Scientist: The target is a globin-sensor domain-containing protein from Oceanithermus.

Target sequence: MDFHAIAQRAIGDMPPETRFRPEDAEVIRAHRDLILPLAEEYVTSFYDVLFAHEPTRDVFEEGERPEREATQVDFFRRIVEGPHDDEFFAWLAFVGPVHVVRQVSNPMMLAMLDYMVLYVMKKFRGHEDAEAVTEAFVRLGATLGAIISYGYEVAWQEALQNVVGMPPALVQRMVHEEAQRMFPLRSHGAS

Starting binder: MLSDDEYEKLTDAELKKMAEEAAAKHPSFAWYFRSVLKTVLKTDNPYGKAFSRKLLIDIIKFFQ

The two are predicted to dock like this:
Amino acid sequence: MDFHAIAQRAIGDMPPETRFRPEDAEVIRAHRDLILPLAEEYVTSFYDVLFAHEPTRDVFEEGERPEREATQVDFFRRIVEGPHDDEFFAWLAFVGPVHVVRQVSNPMMLAMLDYMVLYVMKKFRGHEDAEAVTEAFVRLGATLGAIISYGYEVAWQEALQNVVGMPPALVQRMVHEEAQRMFPLRSHGAS
Amino acid sequence: MLSDDEYEKLTDAELKKMAEEAAAKHPSFAWYFRSVLKTVLKTDNPYGKAFSRKLLIDIIKFFQ
Repeated sequence: MDFHAIAQRAIGDMPPETRFRPEDAEVIRAHRDLILPLAEEYVTSFYDVLFAHEPTRDVFEEGERPEREATQVDFFRRIVEGPHDDEFFAWLAFVGPVHVVRQVSNPMMLAMLDYMVLYVMKKFRGHEDAEAVTEAFVRLGATLGAIISYGYEVAWQEALQNVVGMPPALVQRMVHEEAQRMFPLRSHGAS
Repeated sequence: MLSDDEYEKLTDAELKKMAEEAAAKHPSFAWYFRSVLKTVLKTDNPYGKAFSRKLLIDIIKFFQ
């Protein structure tokens, strides 16, 4: 897999208005002294949420939590410190393929990206720059979600192609046509 | 350093050693290396094993 290509394609599919921006990186950096100290409490909270909910808890094997928390603390610090360059987003592009291997669903991933945004938003409540900081994290979360979900799709299609021996474009067309057969437009034909 | 053919010929033991070395060099991504490695070592399904090996190799190569 070409992780630079995955990140660039996912971002390229996003309307520019929703993408993470250089201005957002500046906003995050300008507030680093308020955001960086949150890293460990945020990650503890993050993993408390995952472990309180059976479907997300069941992703983890016994004893994995300490290493996962350490990895997530380092990741959060990198988000805050940057640089938010092409290499940063390419490094994250393998997360989706790993989720295929670990059976982490895209709903789980999207929910936990949103949790990060909600956590930061809550901590900046009442701050004069709360809106700017929240918007920066919203666009960051949307951009990461696009990269991770697309990487998941690429990995899934490659695995399926290896099993069935079909070109990816043919598989995509067959799935699209079967989905239309499975879900007919009942709202148009009901009377 | 290794060619694509040389990577494909690695034993599970050799690949494990490389993945553990990569995880030690990149602690922020250690869980990802070990997570994929665990699947490589546990799966008996030849398609799942081939996919997981390729993914692990691609990740290792990205960090070199």

All structures and binding changes here are computed, not measured.

Scientist: Binder Leu55, in helix 4, rests on target Pro97. Would L55A bind better or worse than the starting design?

Colleague: Worse, by prediction. No reliable pose emerges, but alanine probably leaves a hydrophobic gap.

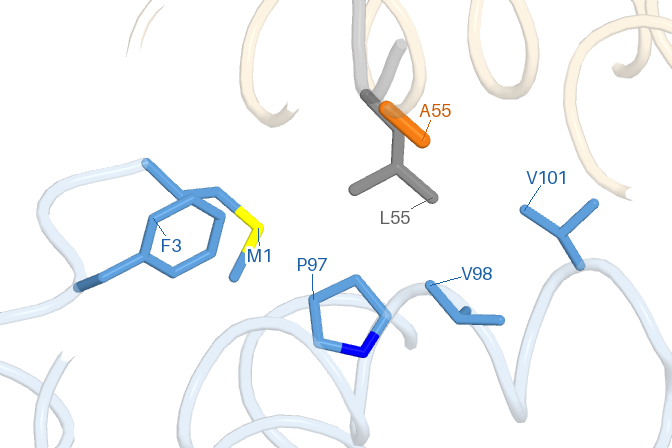
L55A near target Pro97, with old side chains gray, new ones orange and target residues blue. Each close-up shows one of several predicted models, with close polar atoms joined by dashes; some don't hold up in repeat predictions, and the text doesn't count them.

Scientist: In helix 3, Trp31 touches target Glu64, Arg68 and Arg102, and Val36 touches Val98. In helix 4, Phe51 meets target Met1, Val101, Ala155 and Ala159. Are W31Q, V36Y and F51Y together beneficial?

Colleague: No, they are predicted to be detrimental. With the pose uncertain, I can't single out a cause.

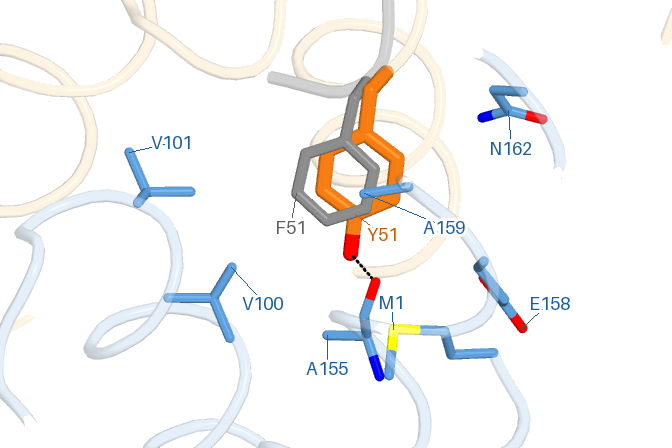
F51Y near target Val101, Ala155 and Ala159.

Scientist: Loop residue Phe29 contacts target Trp91 and Phe94. In helix 4, Tyr47 touches target Asn162 and Val163, and Ile59 touches Phe3 and Phe94. Does combining F29Q, Y47F and I59F lose affinity?

Colleague: No, predicted affinity is about preserved, though the pose is too uncertain to explain why. The starting design stays.

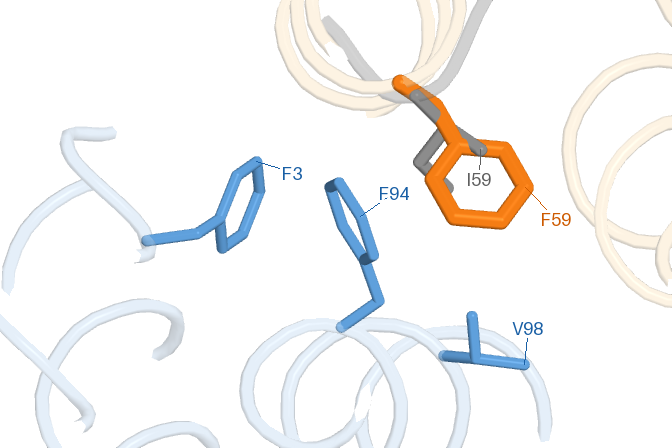
I59F near target Phe3 and Phe94.

Scientist: Thr39, in helix 3, lies against target Val101. Would T39V bind better or worse?

Colleague: Better, by prediction, so it becomes the running best. Valine keeps that contact and swaps a hydroxyl for a methyl, which likely suits its nonpolar neighbour. Binder Trp31 also gains target Val98.

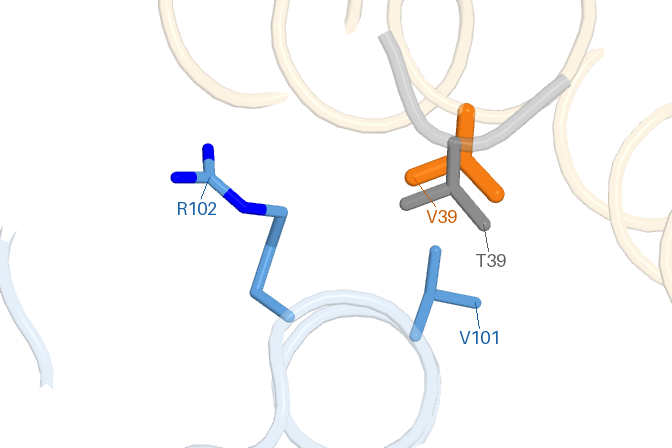
T39V near target Val101 and Arg102.

Scientist: Loop residue Ser28 touches target Asp74 and hydrogen-bonds to Arg78. Tyr32, in helix 3, covers target Thr71, Phe94, Val95 and Val98. Phe62, in helix 4, meets target Phe3, His4, Ala90, Trp91 and Phe94. Do S28A, Y32H and F62L help?

Colleague: Yes, they are predicted to be beneficial and are carried forward. Ala28 lies against target Asp74, Phe75 and Arg78, His32 gives up Thr71, and Leu62 keeps Phe3, Ala90 and Trp91. Smaller side chains may let the neighbouring loop settle, since binder His26, Pro27 and Phe29 gain contacts.

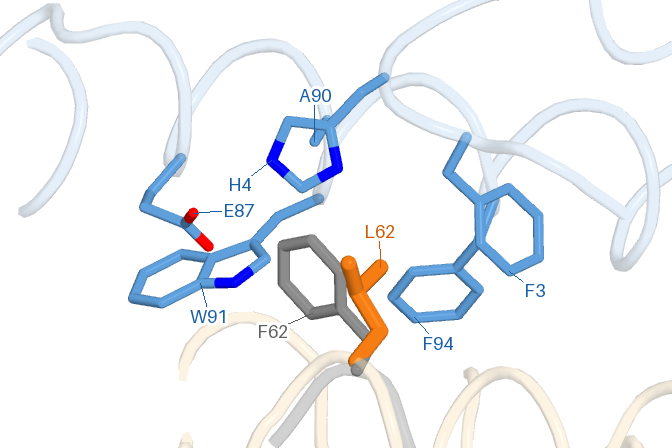
F62L near target Phe3, Ala90 and Trp91.

Scientist: Lys42, in helix 3, has no lasting target contact in the running best. Does K42R lose affinity?

Colleague: No, predicted affinity is preserved, and lysine stays. Arginine forms a salt bridge with target Glu61, but competition from water may leave it worth little.

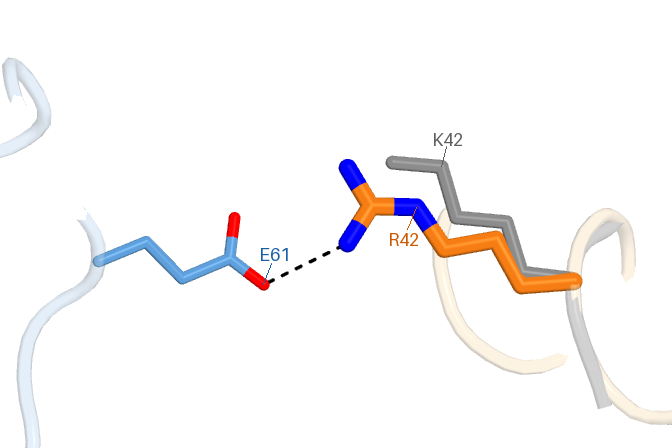
K42R near target Glu61.

Scientist: Loop residue Pro27 touches target Asp74, Phe51 retains its original partners, and Phe63, in helix 4, meets target Trp91 and Phe94. How would P27Q, F51S and F63Y compare with the running best?

Colleague: The prediction is worse. Gln27 keeps target Asp74, Tyr63 keeps only Trp91, and Ser51 merely grazes Asn162. Losing the nonpolar ring at position 51 is a plausible cause.

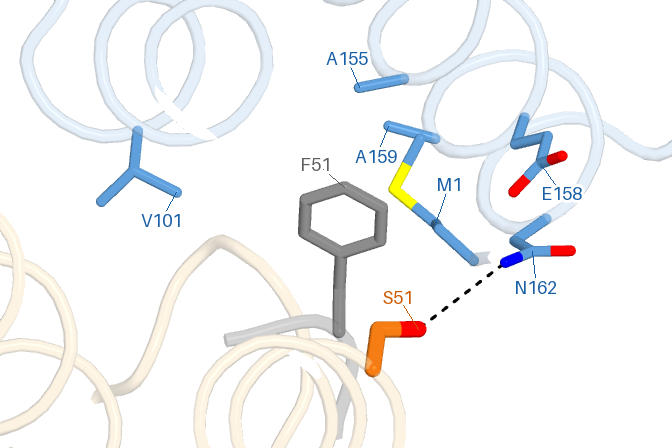
F51S near target Val101, Ala155 and Asn162.

Scientist: Pro27 touches target Asp74, Ala30 in helix 3 grazes Glu67 and Thr71, and Val36 meets Val98. Are P27K, A30S and V36L beneficial?

Colleague: No, they are computed to be detrimental. The contacts persist, and Leu36 adds target Val101, so they don't explain it. Proline's rigidity may matter to the loop.

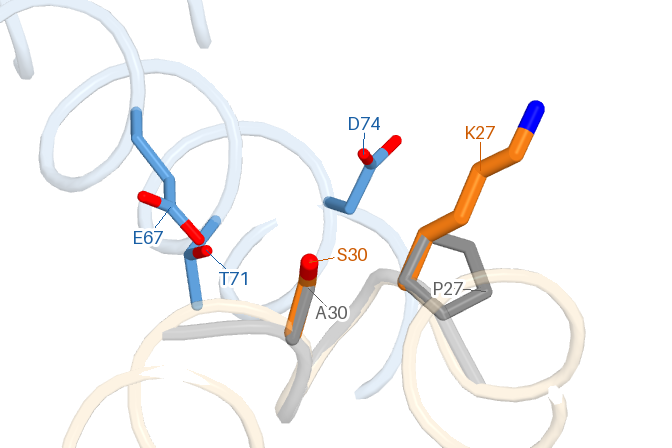
P27K and A30S near target Glu67, Thr71 and Asp74.

Scientist: Lys9, in helix 1, makes no steady contact, while Phe63 touches target Trp91 and Phe94. Does the K9N and F63L variant lose affinity?

Colleague: No, it gains predicted affinity and becomes the running best. Asn9 stays clear of the target, and Leu63 keeps Trp91. Helix 4 may seat better, as binder Leu55 gains target Phe3 and binder Phe51 gains Glu158, but neither change is tested alone.

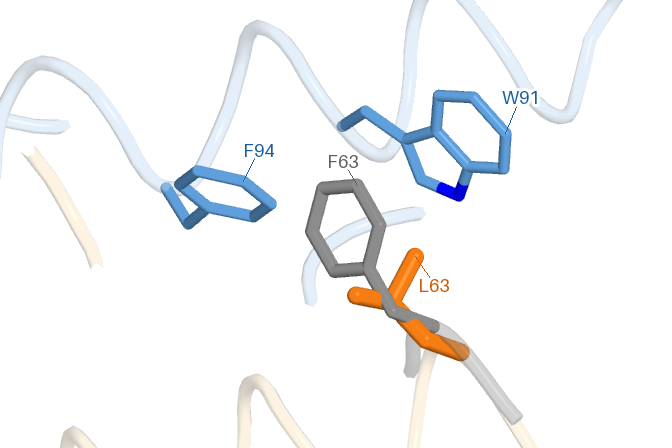
F63L near target Trp91 and Phe94.

Scientist: Ala30 skims target Glu67 and Thr71. Asp58, in helix 4, hydrogen-bonds to the backbone of target Met1 and touches Phe3. Would A30E with D58R bind better or worse?

Colleague: Far worse, by prediction. Glu30 sits close to target Glu67, where like charges probably repel. Arg58 keeps target Phe3 and forms a salt bridge with Glu158, but loses the backbone hydrogen bond. Either change could be costly.

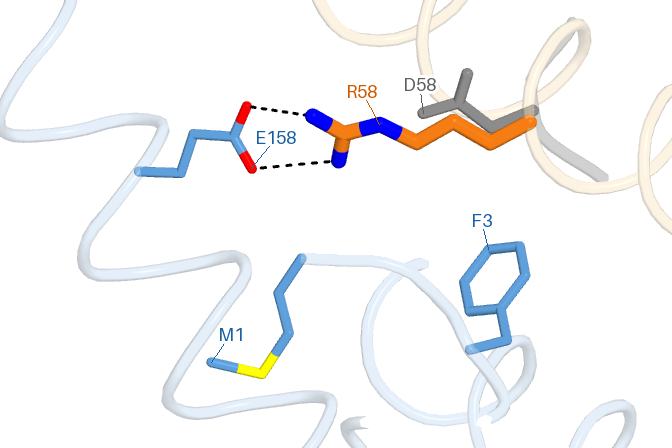
D58R near target Met1, Phe3 and Glu158.

Scientist: Phe29 now lies against target Phe75, Trp91, Phe94 and Val95, and Val36 against Val98. Do F29S and V36S improve engagement?

Colleague: No, they are predicted to be detrimental. Ser29 hydrogen-bonds to target Trp91 and keeps Phe94, while Ser36 only brushes Val98 and Val101. Lost hydrophobic burial could explain it, though the earlier variant containing F29Q held level, with an uncertain pose.

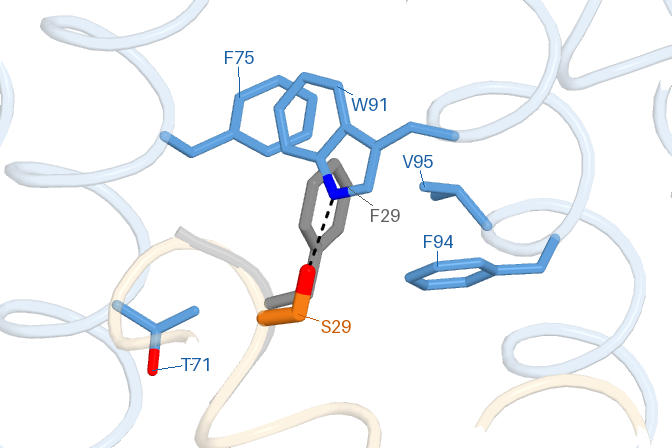
F29S near target Phe75, Trp91, Phe94 and Val95.

Scientist: Pro27 touches target Asp74, and Val39 touches Val101. Trp31 hydrogen-bonds to target Glu64 and spans Glu67, Arg68, Thr71, Val98 and Arg102. Does combining P27N, W31E and V39Y lose affinity?

Colleague: Yes, the predicted loss is large. Asn27 hydrogen-bonds to target Asp74, and Tyr39 keeps Val101. Glu31 pairs with target Arg68 but approaches the like charge of Glu67 and loses Glu64, Val98 and Arg102. The new polar bonds probably can't replace tryptophan's broad surface.

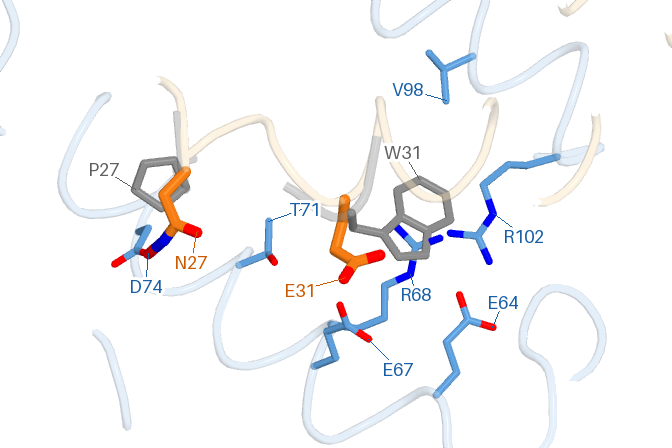
W31E and P27N near target Glu64, Glu67, Arg68 and Asp74.

Scientist: Asp44, in a binder loop, has no stable target contact. Would D44G bind better or worse?

Colleague: Neither; the prediction is about the same, so it isn't kept. Glycine makes no contact either, which likely explains the indifference.

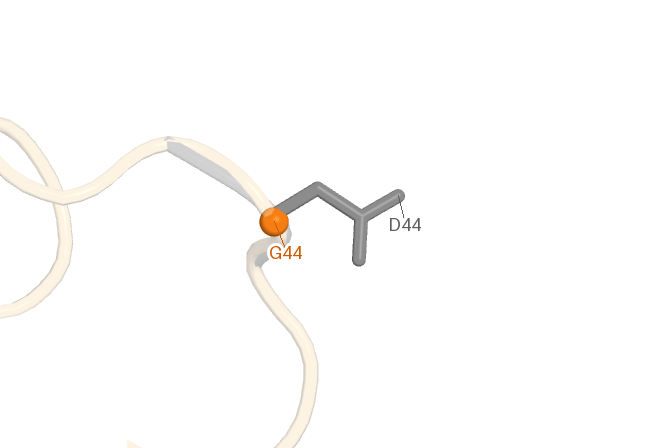
D44G, with no target residue close enough to draw.

Scientist: Lys42 still lacks a steady partner. Is K42R beneficial in the current running best?

Colleague: No, it is again predicted to be inconsequential, and lysine stays. The salt bridge with target Glu61 returns, apparently adding little.

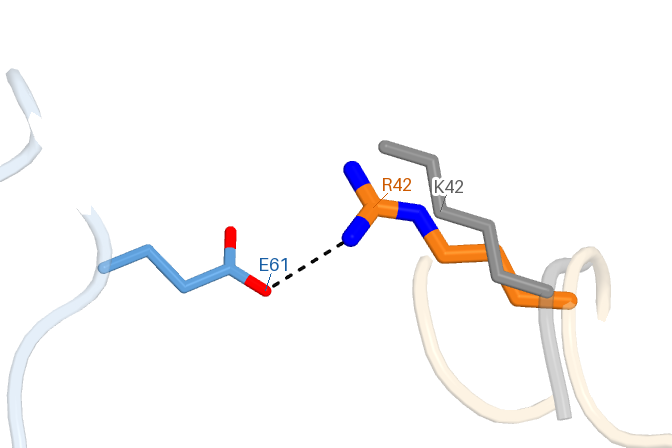
K42R beside target Glu61.

Scientist: Ser3 in a loop, Ala24 in helix 2 and Phe33 in helix 3 have no steady target contacts. Do S3T, A24K and F33I cost affinity?

Colleague: No, predicted affinity rises, making this the running best. The new residues don't engage the target either, so contacts offer no explanation. An effect on the binder's own fold is possible.

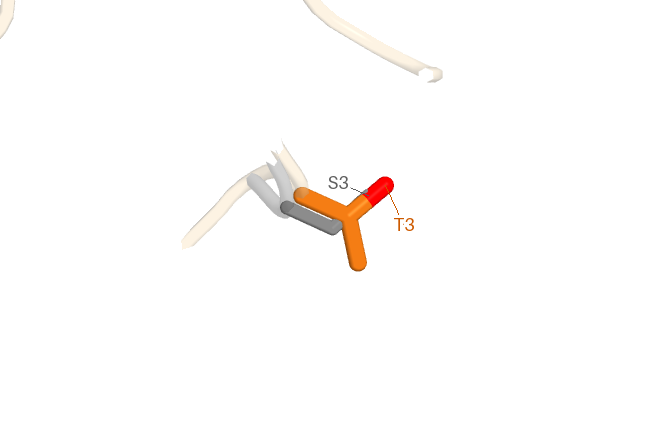
S3T, with no target residue near enough to show.

Scientist: Pro27 touches target Asp74, Phe51 meets Val101, Ala155, Glu158 and Ala159, and Leu63 meets Trp91 and Phe94. Would P27Q, F51W and L63H bind better or worse?

Colleague: Worse, by prediction. Gln27 keeps target Asp74, and His63 keeps only Trp91. Trp51 hydrogen-bonds to target Glu158 and reaches Met1, but loses Ala159. Its bulk may shift the binder, since binder Val36 also leaves target Val98.

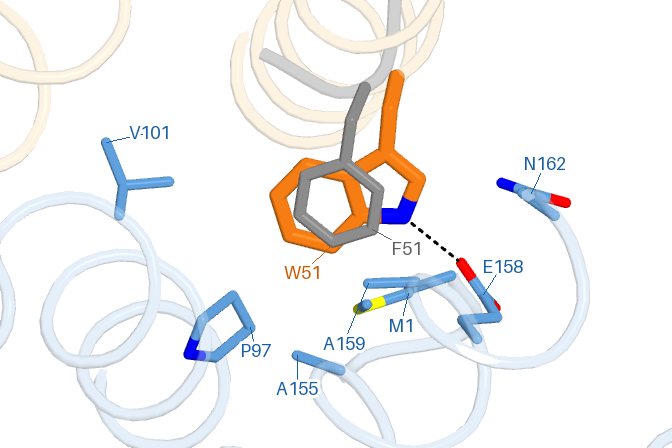
F51W near target Met1, Val101, Ala155 and Glu158.

Scientist: Phe29 and Phe51 retain those partners, and Ser35, in helix 3, hydrogen-bonds to target Arg102. Are F29L, S35D and F51Y beneficial?

Colleague: No, they are predicted to be strongly detrimental. Asp35 forms salt bridges with target Arg68 and Arg102, and Tyr51 hydrogen-bonds to Glu158. However, Leu29 loses target Phe75 and Val95, Tyr51 loses Val101 and Ala159, and binder Trp31 loses its bond to target Glu64. The lost packing probably outweighs the polar gains.

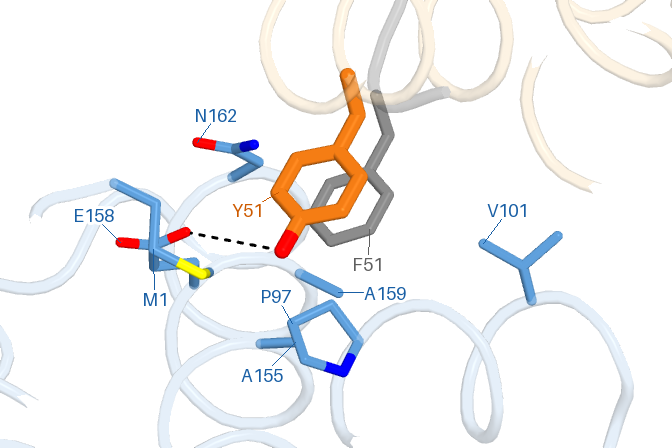
F51Y near target Val101, Ala155, Glu158 and Ala159.

Scientist: Which design is best overall?

Colleague: The one carrying S3T, K9N, A24K, S28A, Y32H, F33I, T39V, F62L and F63L. It is predicted to bind far better than the start, with a confidently modelled interface.

Final binder: MLTDDEYENLTDAELKKMAEEAAKKHPAFAWHIRSVLKVVLKTDNPYGKAFSRKLLIDIIKLLQ

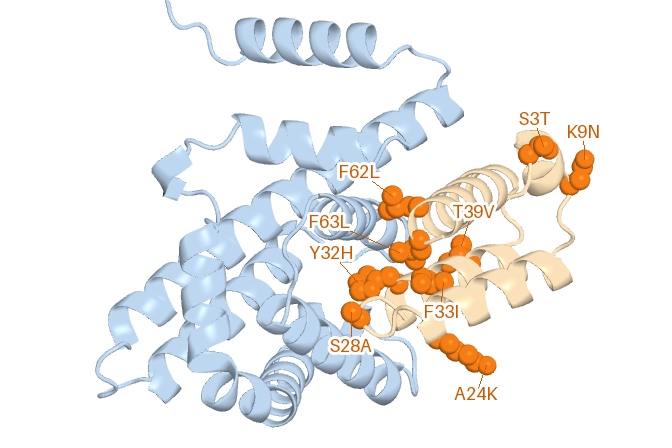
The final complex, with the target pale blue, the binder pale orange and the changed side chains as orange spheres.

Scientist: What does this target want from a binder?

Colleague: The predictions favor hydrophobic cover of target Phe3, Trp91, Phe94, Pro97, Val98 and Val101. On the binder, that means aromatic Phe29, Trp31 and Phe51, compact Val36 and Val39, and aliphatic Leu55, Ile59, Leu62 and Leu63. Binder Pro27 and small Ala28 suit the area around target Asp74, and His32 fits over Val95 and Val98. Hydrogen bonds join binder Trp31, Ser35 and Asp58 to target Glu64, Arg102 and the Met1 backbone, respectively.

They disfavor shrinking binder Leu55, placing acids near target Glu67, and trading packing for salt bridges. Every variant replacing binder Pro27, Trp31, Val36 or Phe51 fares worse, but always alongside other changes, so those preferences remain inferences.